# Designing a minibinder against the flagellar secretion chaperone FliS

The starting design is an 82-residue minibinder with three helices, set against FliS from Actinomycetota. Its first and third helices make most of the contact, helped by the end of the second helix and the loop that follows. Nothing here has been tested at the bench: structures and binding effects alike come from computation.

Target sequence: MYAQPQQFYRQQAAQTASPAQLVLMLYNGALAEIARAGRGLAATPVDLEDVNDCLGRAQAIVTELAVTLDHERGGKVAANLAALYDFCIDRLVTANVTKSADGLDDVAQVLVGLRDAWEQACVNTAPVAAVTG

Starting binder: MSLKEMYAEVQRDFKIFGEGIQEVQQIVVDNDLSEEEVLRKIEQGQREVARKMGEDPDNPNPLLMLVFEHLVMKVWEAKQAA

Computed backbone of the complex, before any changes:
Amino acid sequence: MYAQPQQFYRQQAAQTASPAQLVLMLYNGALAEIARAGRGLAATPVDLEDVNDCLGRAQAIVTELAVTLDHERGGKVAANLAALYDFCIDRLVTANVTKSADGLDDVAQVLVGLRDAWEQACVNTAPVAAVTG
Amino acid sequence: MSLKEMYAEVQRDFKIFGEGIQEVQQIVVDNDLSEEEVLRKIEQGQREVARKMGEDPDNPNPLLMLVFEHLVMKVWEAKQAA
């Protein structure tokens, strides 16, 4: 049983971050771990424990994105996101099993595009009339 | 549907969602709404966005509705404080 979205939102409200900002932070966190894993895979010698930790954290973050979706009440957008996150998780697991950066660029491209669309839609919409009277 | 198509569709849906939020935010900016009135406008906007995204307006995604409400209410609260 996946964690309920309401529990996620309550936890985030207690930390005072907005719901939109928290989703953005999850995208950025996953991307940061993927980038770190990519650098670790390019290192000589490869630090296999660090790579495993980075890819594991990236996988956990994408899983958190998936559970915040509440796919049981979702519609087309929730179903499409679930499929995209499943693709990302599959590639992260494969990269970790094979210790290969193959596929990490694909995951990063998907997550960057989703992050940019989310940020443009929900985070960069500063109120025009939030004036200081 | 291919992953490429799903990806493009989500990006389109996020754009529709963001435009819906901005439309209601502008209504809040342009009017002196009571809290009850702004909540009613939020509900109307949420339903219209769901329809445009091909979602059921009577059973919308809870995360998206929470984000919609939060972002519009932030504008209304800021206007009240001004």

On helix 1, binder L3, Y7, V10 and F14 cover a largely nonpolar target surface that includes L81, L84, L114 and W118. Binder E9 and D13 form salt bridges with target K76. On helix 3, binder V67 rests against target P19, A20, W118 and C122.

Every substitution is in the binder. Each round is compared with the best design so far, called the current lead.

## 1. What does K74Q do on helix 3?

K74Q is predicted to improve binding and is carried forward. Neither lysine nor glutamine keeps a steady contact with the target. Elsewhere, binder P62 begins to touch target E72, but the contacts offer no clear explanation for the gain.

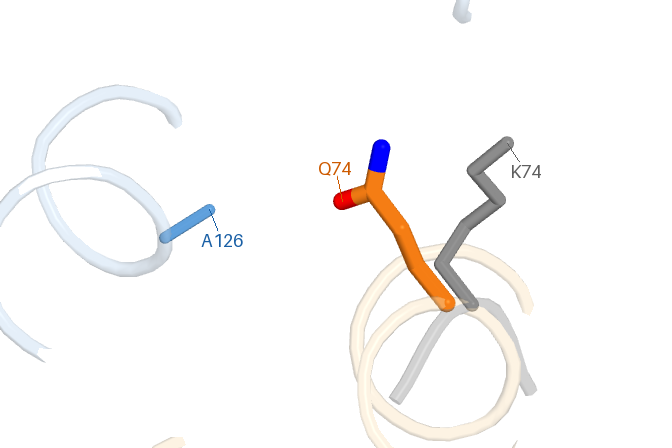
K74Q near target A126, with the old side chain in gray, the new one in orange and target residues in blue. These views use one predicted model apiece and draw its polar contacts as dashes; the text counts only contacts that most of the models share.

## 2. How do Y7F and E55H fare together?

The calculation strongly disfavors the pair, and the current lead stays. On helix 1, F7 keeps tyrosine's contacts with target L84, G113 and L114 but loses V110. In the loop, E55 lies against target G75 and hydrogen-bonds to the backbone of K76 and V77, whereas H55 only grazes V77 and A78. Binder D13 also loses its salt bridge to target K76. The lost polar contacts are a plausible cause, though neither substitution is tested alone.

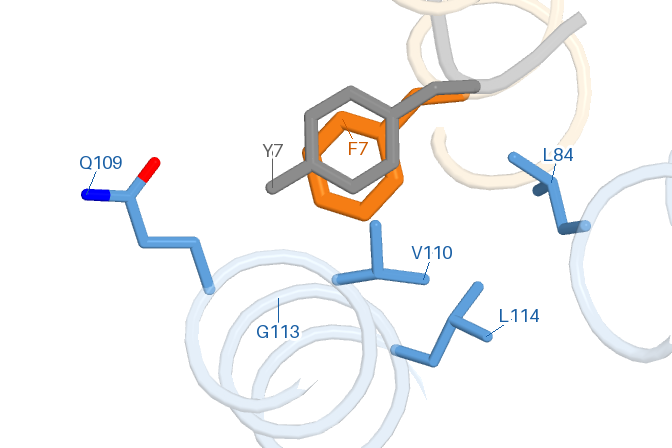
Y7F with target L84, Q109, V110, G113 and L114.

## 3. What happens with F17L?

F17L is predicted to be neutral and is not kept. On helix 1, phenylalanine touches target W118 and C122, while the smaller leucine reaches only C122. Leucine is still hydrophobic, which may be enough for this nonpolar patch.

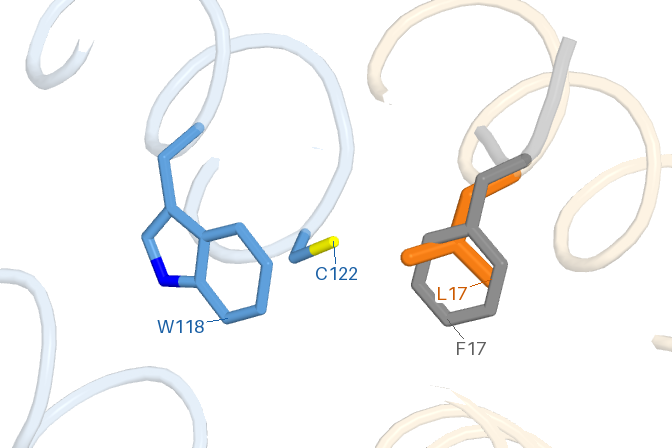
F17L beside target W118 and C122.

## 4. How does V67M affect the interface?

V67M is computed to be highly unfavorable and is dropped. Valine on helix 3 nestles among target P19, A20, W118 and C122. Methionine retains only P19 and W118, and neighboring binder L66 loses target P19. Both side chains are nonpolar, so shape is the likely issue: a long chain may not fit where compact valine does.

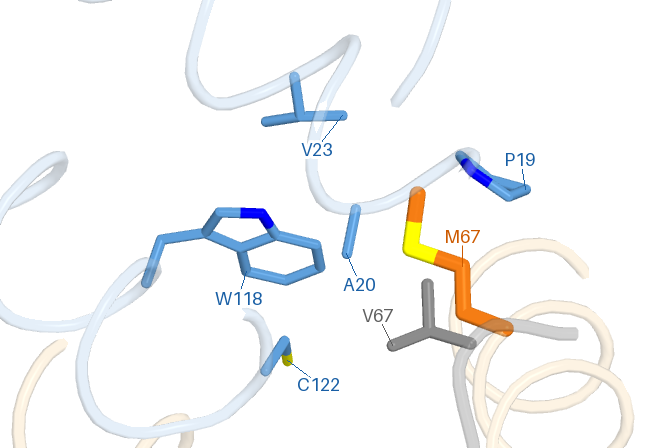
V67M among target P19, A20, V23, W118 and C122.

## 5. What comes of Q25H with L63H?

The model finds this pair about as likely to bind as the current lead, which stays. On helix 1, H25 settles against target T125, which glutamine only brushes. On helix 3, L63 grazes target V23 and T68, and H63 just V23. A few contacts fade elsewhere, including binder V67 with target C122, so small gains and losses may cancel.

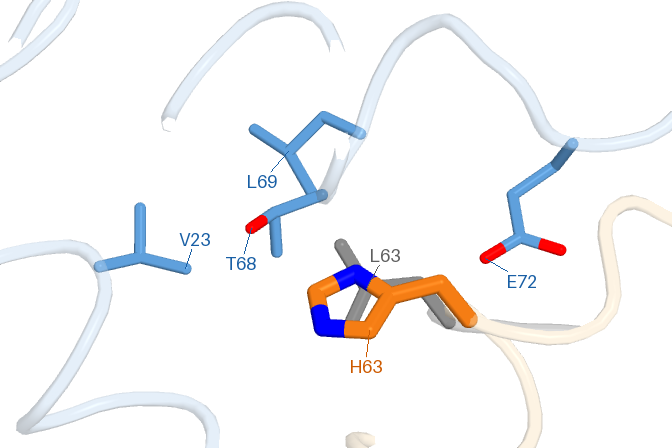
L63H with target V23, T68, L69 and E72.

## 6. What is the effect of R12I and E55D?

Together they are predicted to be neutral, and neither is adopted. I12 on helix 1 removes a positive charge near target K76 but makes no steady contact. The shorter D55 in the loop still touches target G75 and bonds to the K76 backbone, losing the bond to V77. Unlike histidine, aspartate preserves part of glutamate's hold, though relief of repulsion at position 12 could mask a cost.

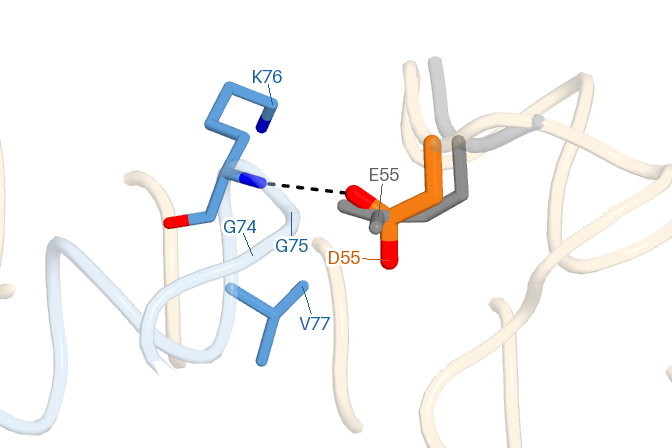
E55D beside target G74, G75, K76 and V77.

## 7. What happens with F17E?

F17E is predicted to be severely deleterious and is discarded. Glutamate loses phenylalanine's contacts with target W118 and C122, and the binder shifts on the target. Binder L3 leaves target L84, and the salt bridge from binder D13 to target K76 breaks. Since leucine is tolerated here, the likely problem is a charge against a nonpolar surface.

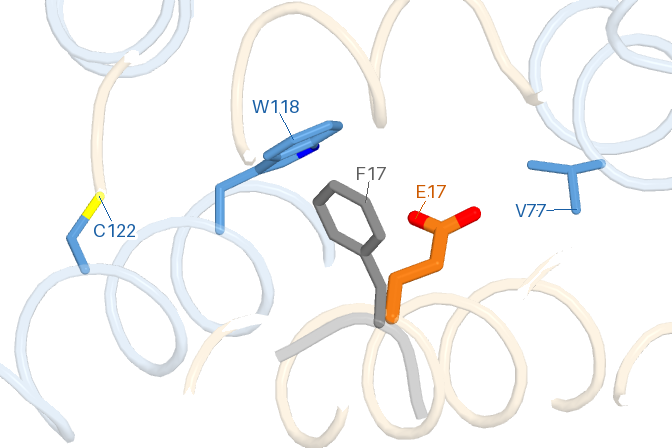
F17E with target V77, W118 and C122.

## 8. How do D13E and L63A fare together?

By the model, this design is far less likely to bind, so the current lead stands. On helix 1, E13 keeps aspartate's contact with target V77 but not its salt bridge to K76, suggesting that length matters as well as charge. A63 touches target L69 instead of brushing V23 and T68, and binder V67 loses target A20 and C122. Either substitution could be responsible.

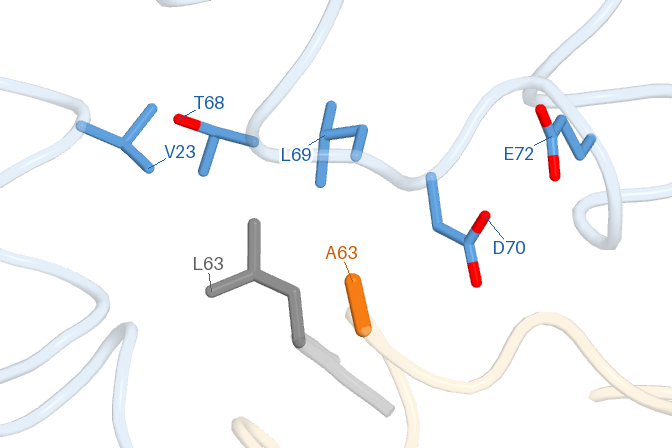
L63A among target V23, T68, L69, D70 and E72.

## 9. What comes of M6R with P62K?

The calculation favors the pair, and both substitutions join the current lead. On helix 1, arginine keeps methionine's contacts with target N80 and A83 and adds a hydrogen bond to N80. Its long stem can pack while its tip donates the bond. On helix 3, K62 gives up proline's contact with target E72 and finds no steady partner. The new bond is an appealing explanation, but this round cannot divide the credit.

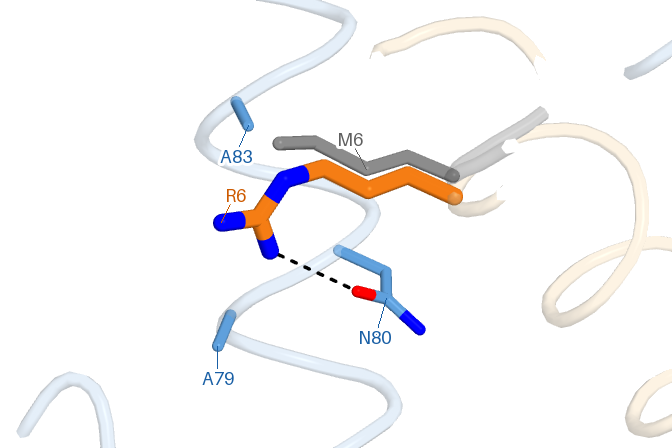
M6R beside target A79, N80 and A83.

## 10. What do I21W and Q46N do?

Predicted binding is essentially unchanged, and neither is kept. On helix 1, isoleucine only skims target A121, while tryptophan bonds to its backbone and lies against C122, V123 and N124. Position 46 on helix 2 has no steady contact either way. Binder F17 loses target C122, and binder N61 loses its bond to the target L69 backbone, perhaps offsetting what tryptophan adds.

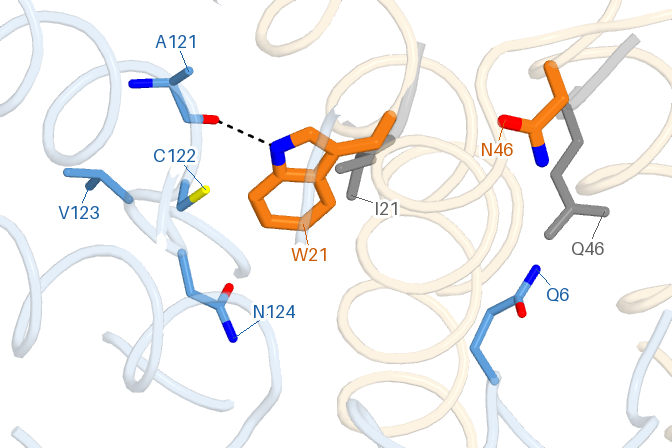
I21W and Q46N, with target Q6, A121, C122, V123 and N124.

## 11. How do L66A and H70D affect the interface?

They are computed to be neutral, leaving the current lead in place. On helix 3, alanine gives up leucine's contacts with target Y9, R10 and P19. H70 rests on target A13, S18 and P19, whereas aspartate only brushes the last two. This stretch of the interface seems to matter less than its contacts suggest.

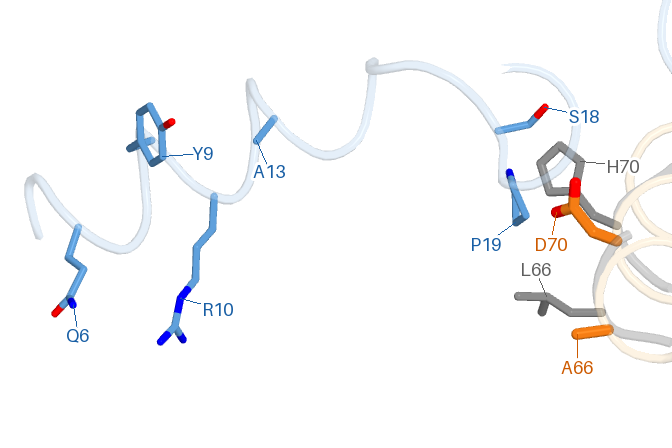
H70D and L66A with target Q6, Y9, R10, A13, S18 and P19.

## 12. What does D13K do?

D13K is predicted to impair binding and is set aside. Lysine touches target V77, but it replaces the salt bridge to target K76 with a charge of the same sign. Binder M53 also loses its backbone hydrogen bond to target K76. As with glutamate in round 8, losing the bridge accompanies a poorer prediction, which suggests that aspartate suits this position.

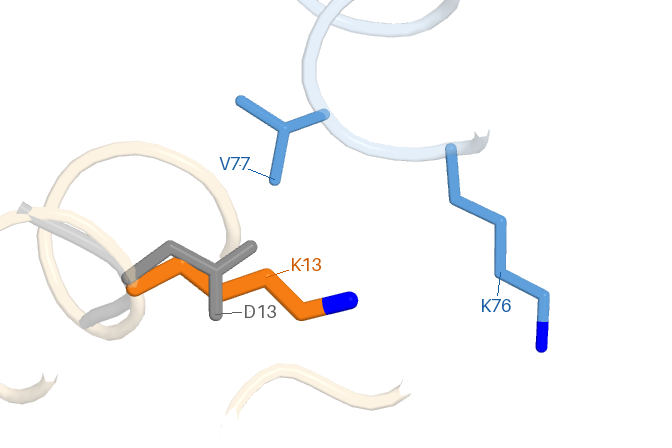
D13K beside target K76 and V77.

## 13. What is the effect of E69K and H70N?

The calculation neither favors nor disfavors these helix 3 substitutions, and they are not retained. K69 loses glutamate's salt bridge to target R10. N70 keeps target P19 but loses histidine's contacts with A13 and S18. As in round 11, contacts with the target's N-terminal region appear dispensable.

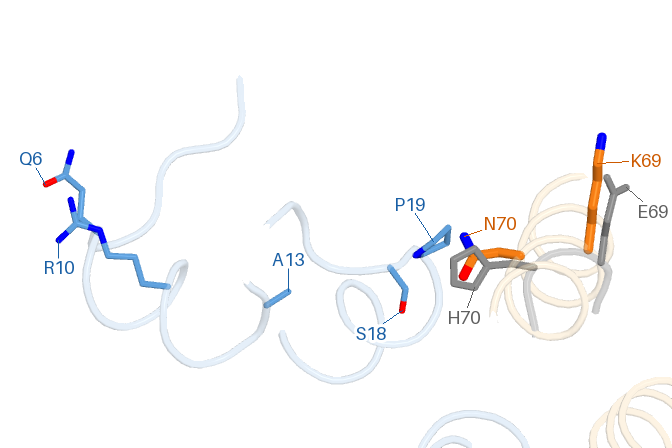
H70N and E69K with target Q6, R10, A13, S18 and P19.

## 14. What happens with W76Y?

W76Y is predicted to be neutral, so tryptophan stays. Neither aromatic side chain at this helix 3 position steadily touches the target. Binder L66 loses target Y9, at no apparent cost.

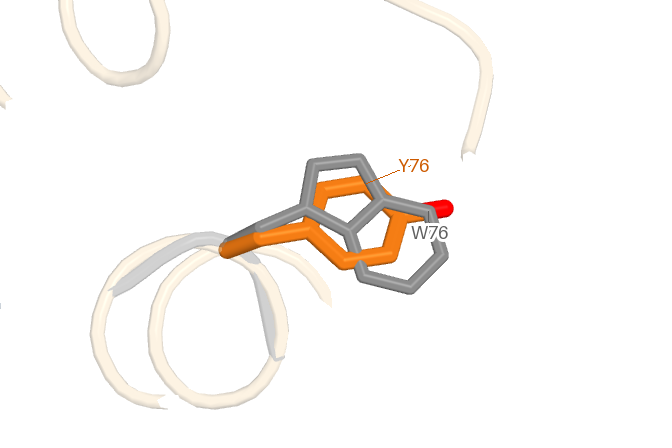
W76Y, with the old binder laid onto the new pose and no target residue close enough to draw.

## 15. How does E43D fare?

By the model, E43D makes binding no more or less likely, and it is not adopted. This helix 2 position makes no steady target contact before or after. Shortening the side chain while keeping its charge probably changes little that the target encounters.

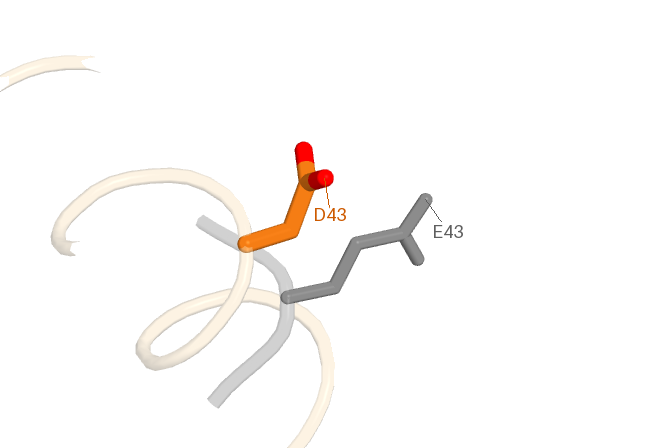
E43D, with no target residue close enough to draw.

## 16. What does Y7H do?

Y7H is computed to be neutral, and the current lead keeps tyrosine. Histidine still lies against target L84, V110 and L114, losing G113 but adding a hydrogen bond to the V110 backbone. Binder Q11 also comes to rest on target G113 and A117. A smaller, polar ring appears able to serve here.

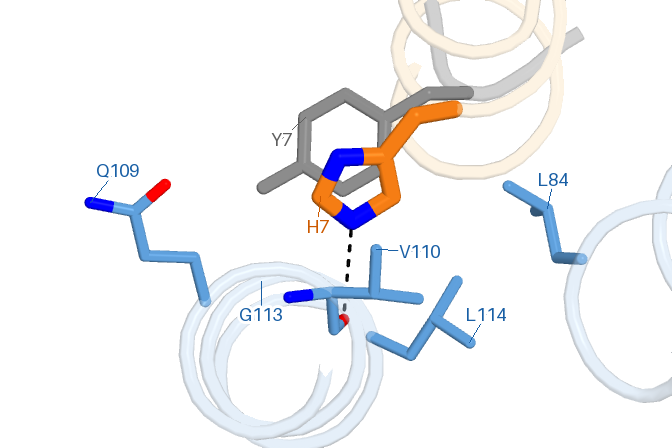
Y7H with target L84, Q109, V110, G113 and L114.

## 17. What comes of R6M?

Returning to methionine is predicted to be deleterious, so arginine stays. M6 still touches target N80 and A83 but lacks the hydrogen bond to N80. Because K62 remains, this round isolates position 6 and supports a contribution from arginine in round 9, probably through that bond.

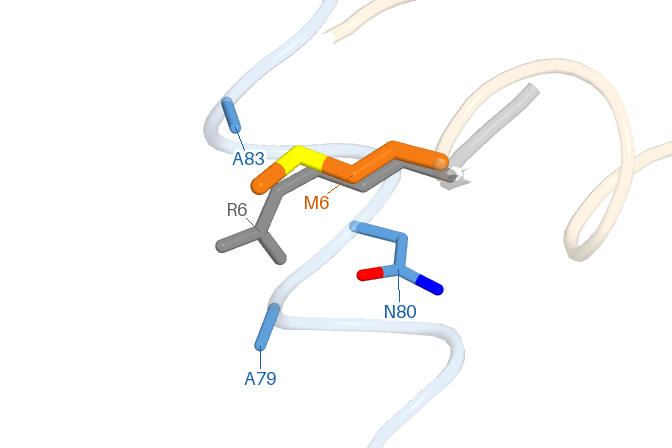
R6M beside target A79, N80 and A83.

## 18. How does N59E affect the interface?

N59E has no appreciable effect on predicted binding and is not kept. In the current lead, this loop asparagine has no steady target contact. Glutamate only grazes target R73, and the opposite charges form no steady salt bridge.

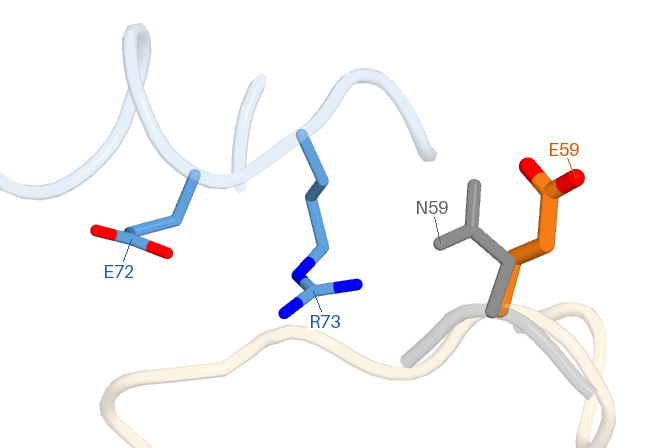
N59E near target E72 and R73.

## The overall best design

The best design comes from round 9 and carries M6R, P62K and K74Q. It is predicted to bind better than the starting design, and its interface is modelled with confidence.

Final binder: MSLKERYAEVQRDFKIFGEGIQEVQQIVVDNDLSEEEVLRKIEQGQREVARKMGEDPDNPNKLLMLVFEHLVMQVWEAKQAA

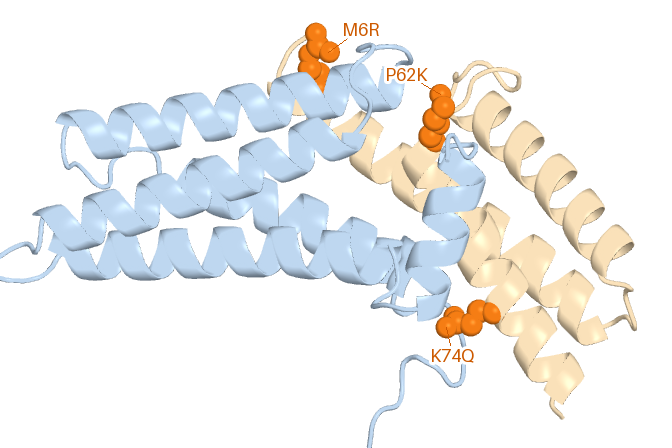
The final complex, with the target in pale blue, the binder in pale orange and side chains that differ from the start as orange spheres.

## What FliS wants from a binder

The predictions favor nonpolar side chains of suitable shape against target W118 and C122: phenylalanine or leucine at binder position 17, and compact valine at 67. Binder L3, V10 and F14 cover the adjoining hydrophobic surface, though they are never varied. At position 7, tyrosine and histidine both serve against target L84, V110 and L114.

Around target K76 and N80, the predictions favor well-placed polar groups. Binder D13 pairs with target K76, as does the unvaried E9, and R6 bonds to target N80. An acidic residue at binder position 55 appears suited to the backbone around target K76, although that evidence comes from paired substitutions. Binder positions 66, 69 and 70 are more forgiving.

The calculations argue against glutamate at 17, methionine at 67, lysine at 13 and methionine in place of R6. They also strongly disfavor Y7F with E55H, and D13E with L63A, both of which break the salt bridge from binder D13 to target K76.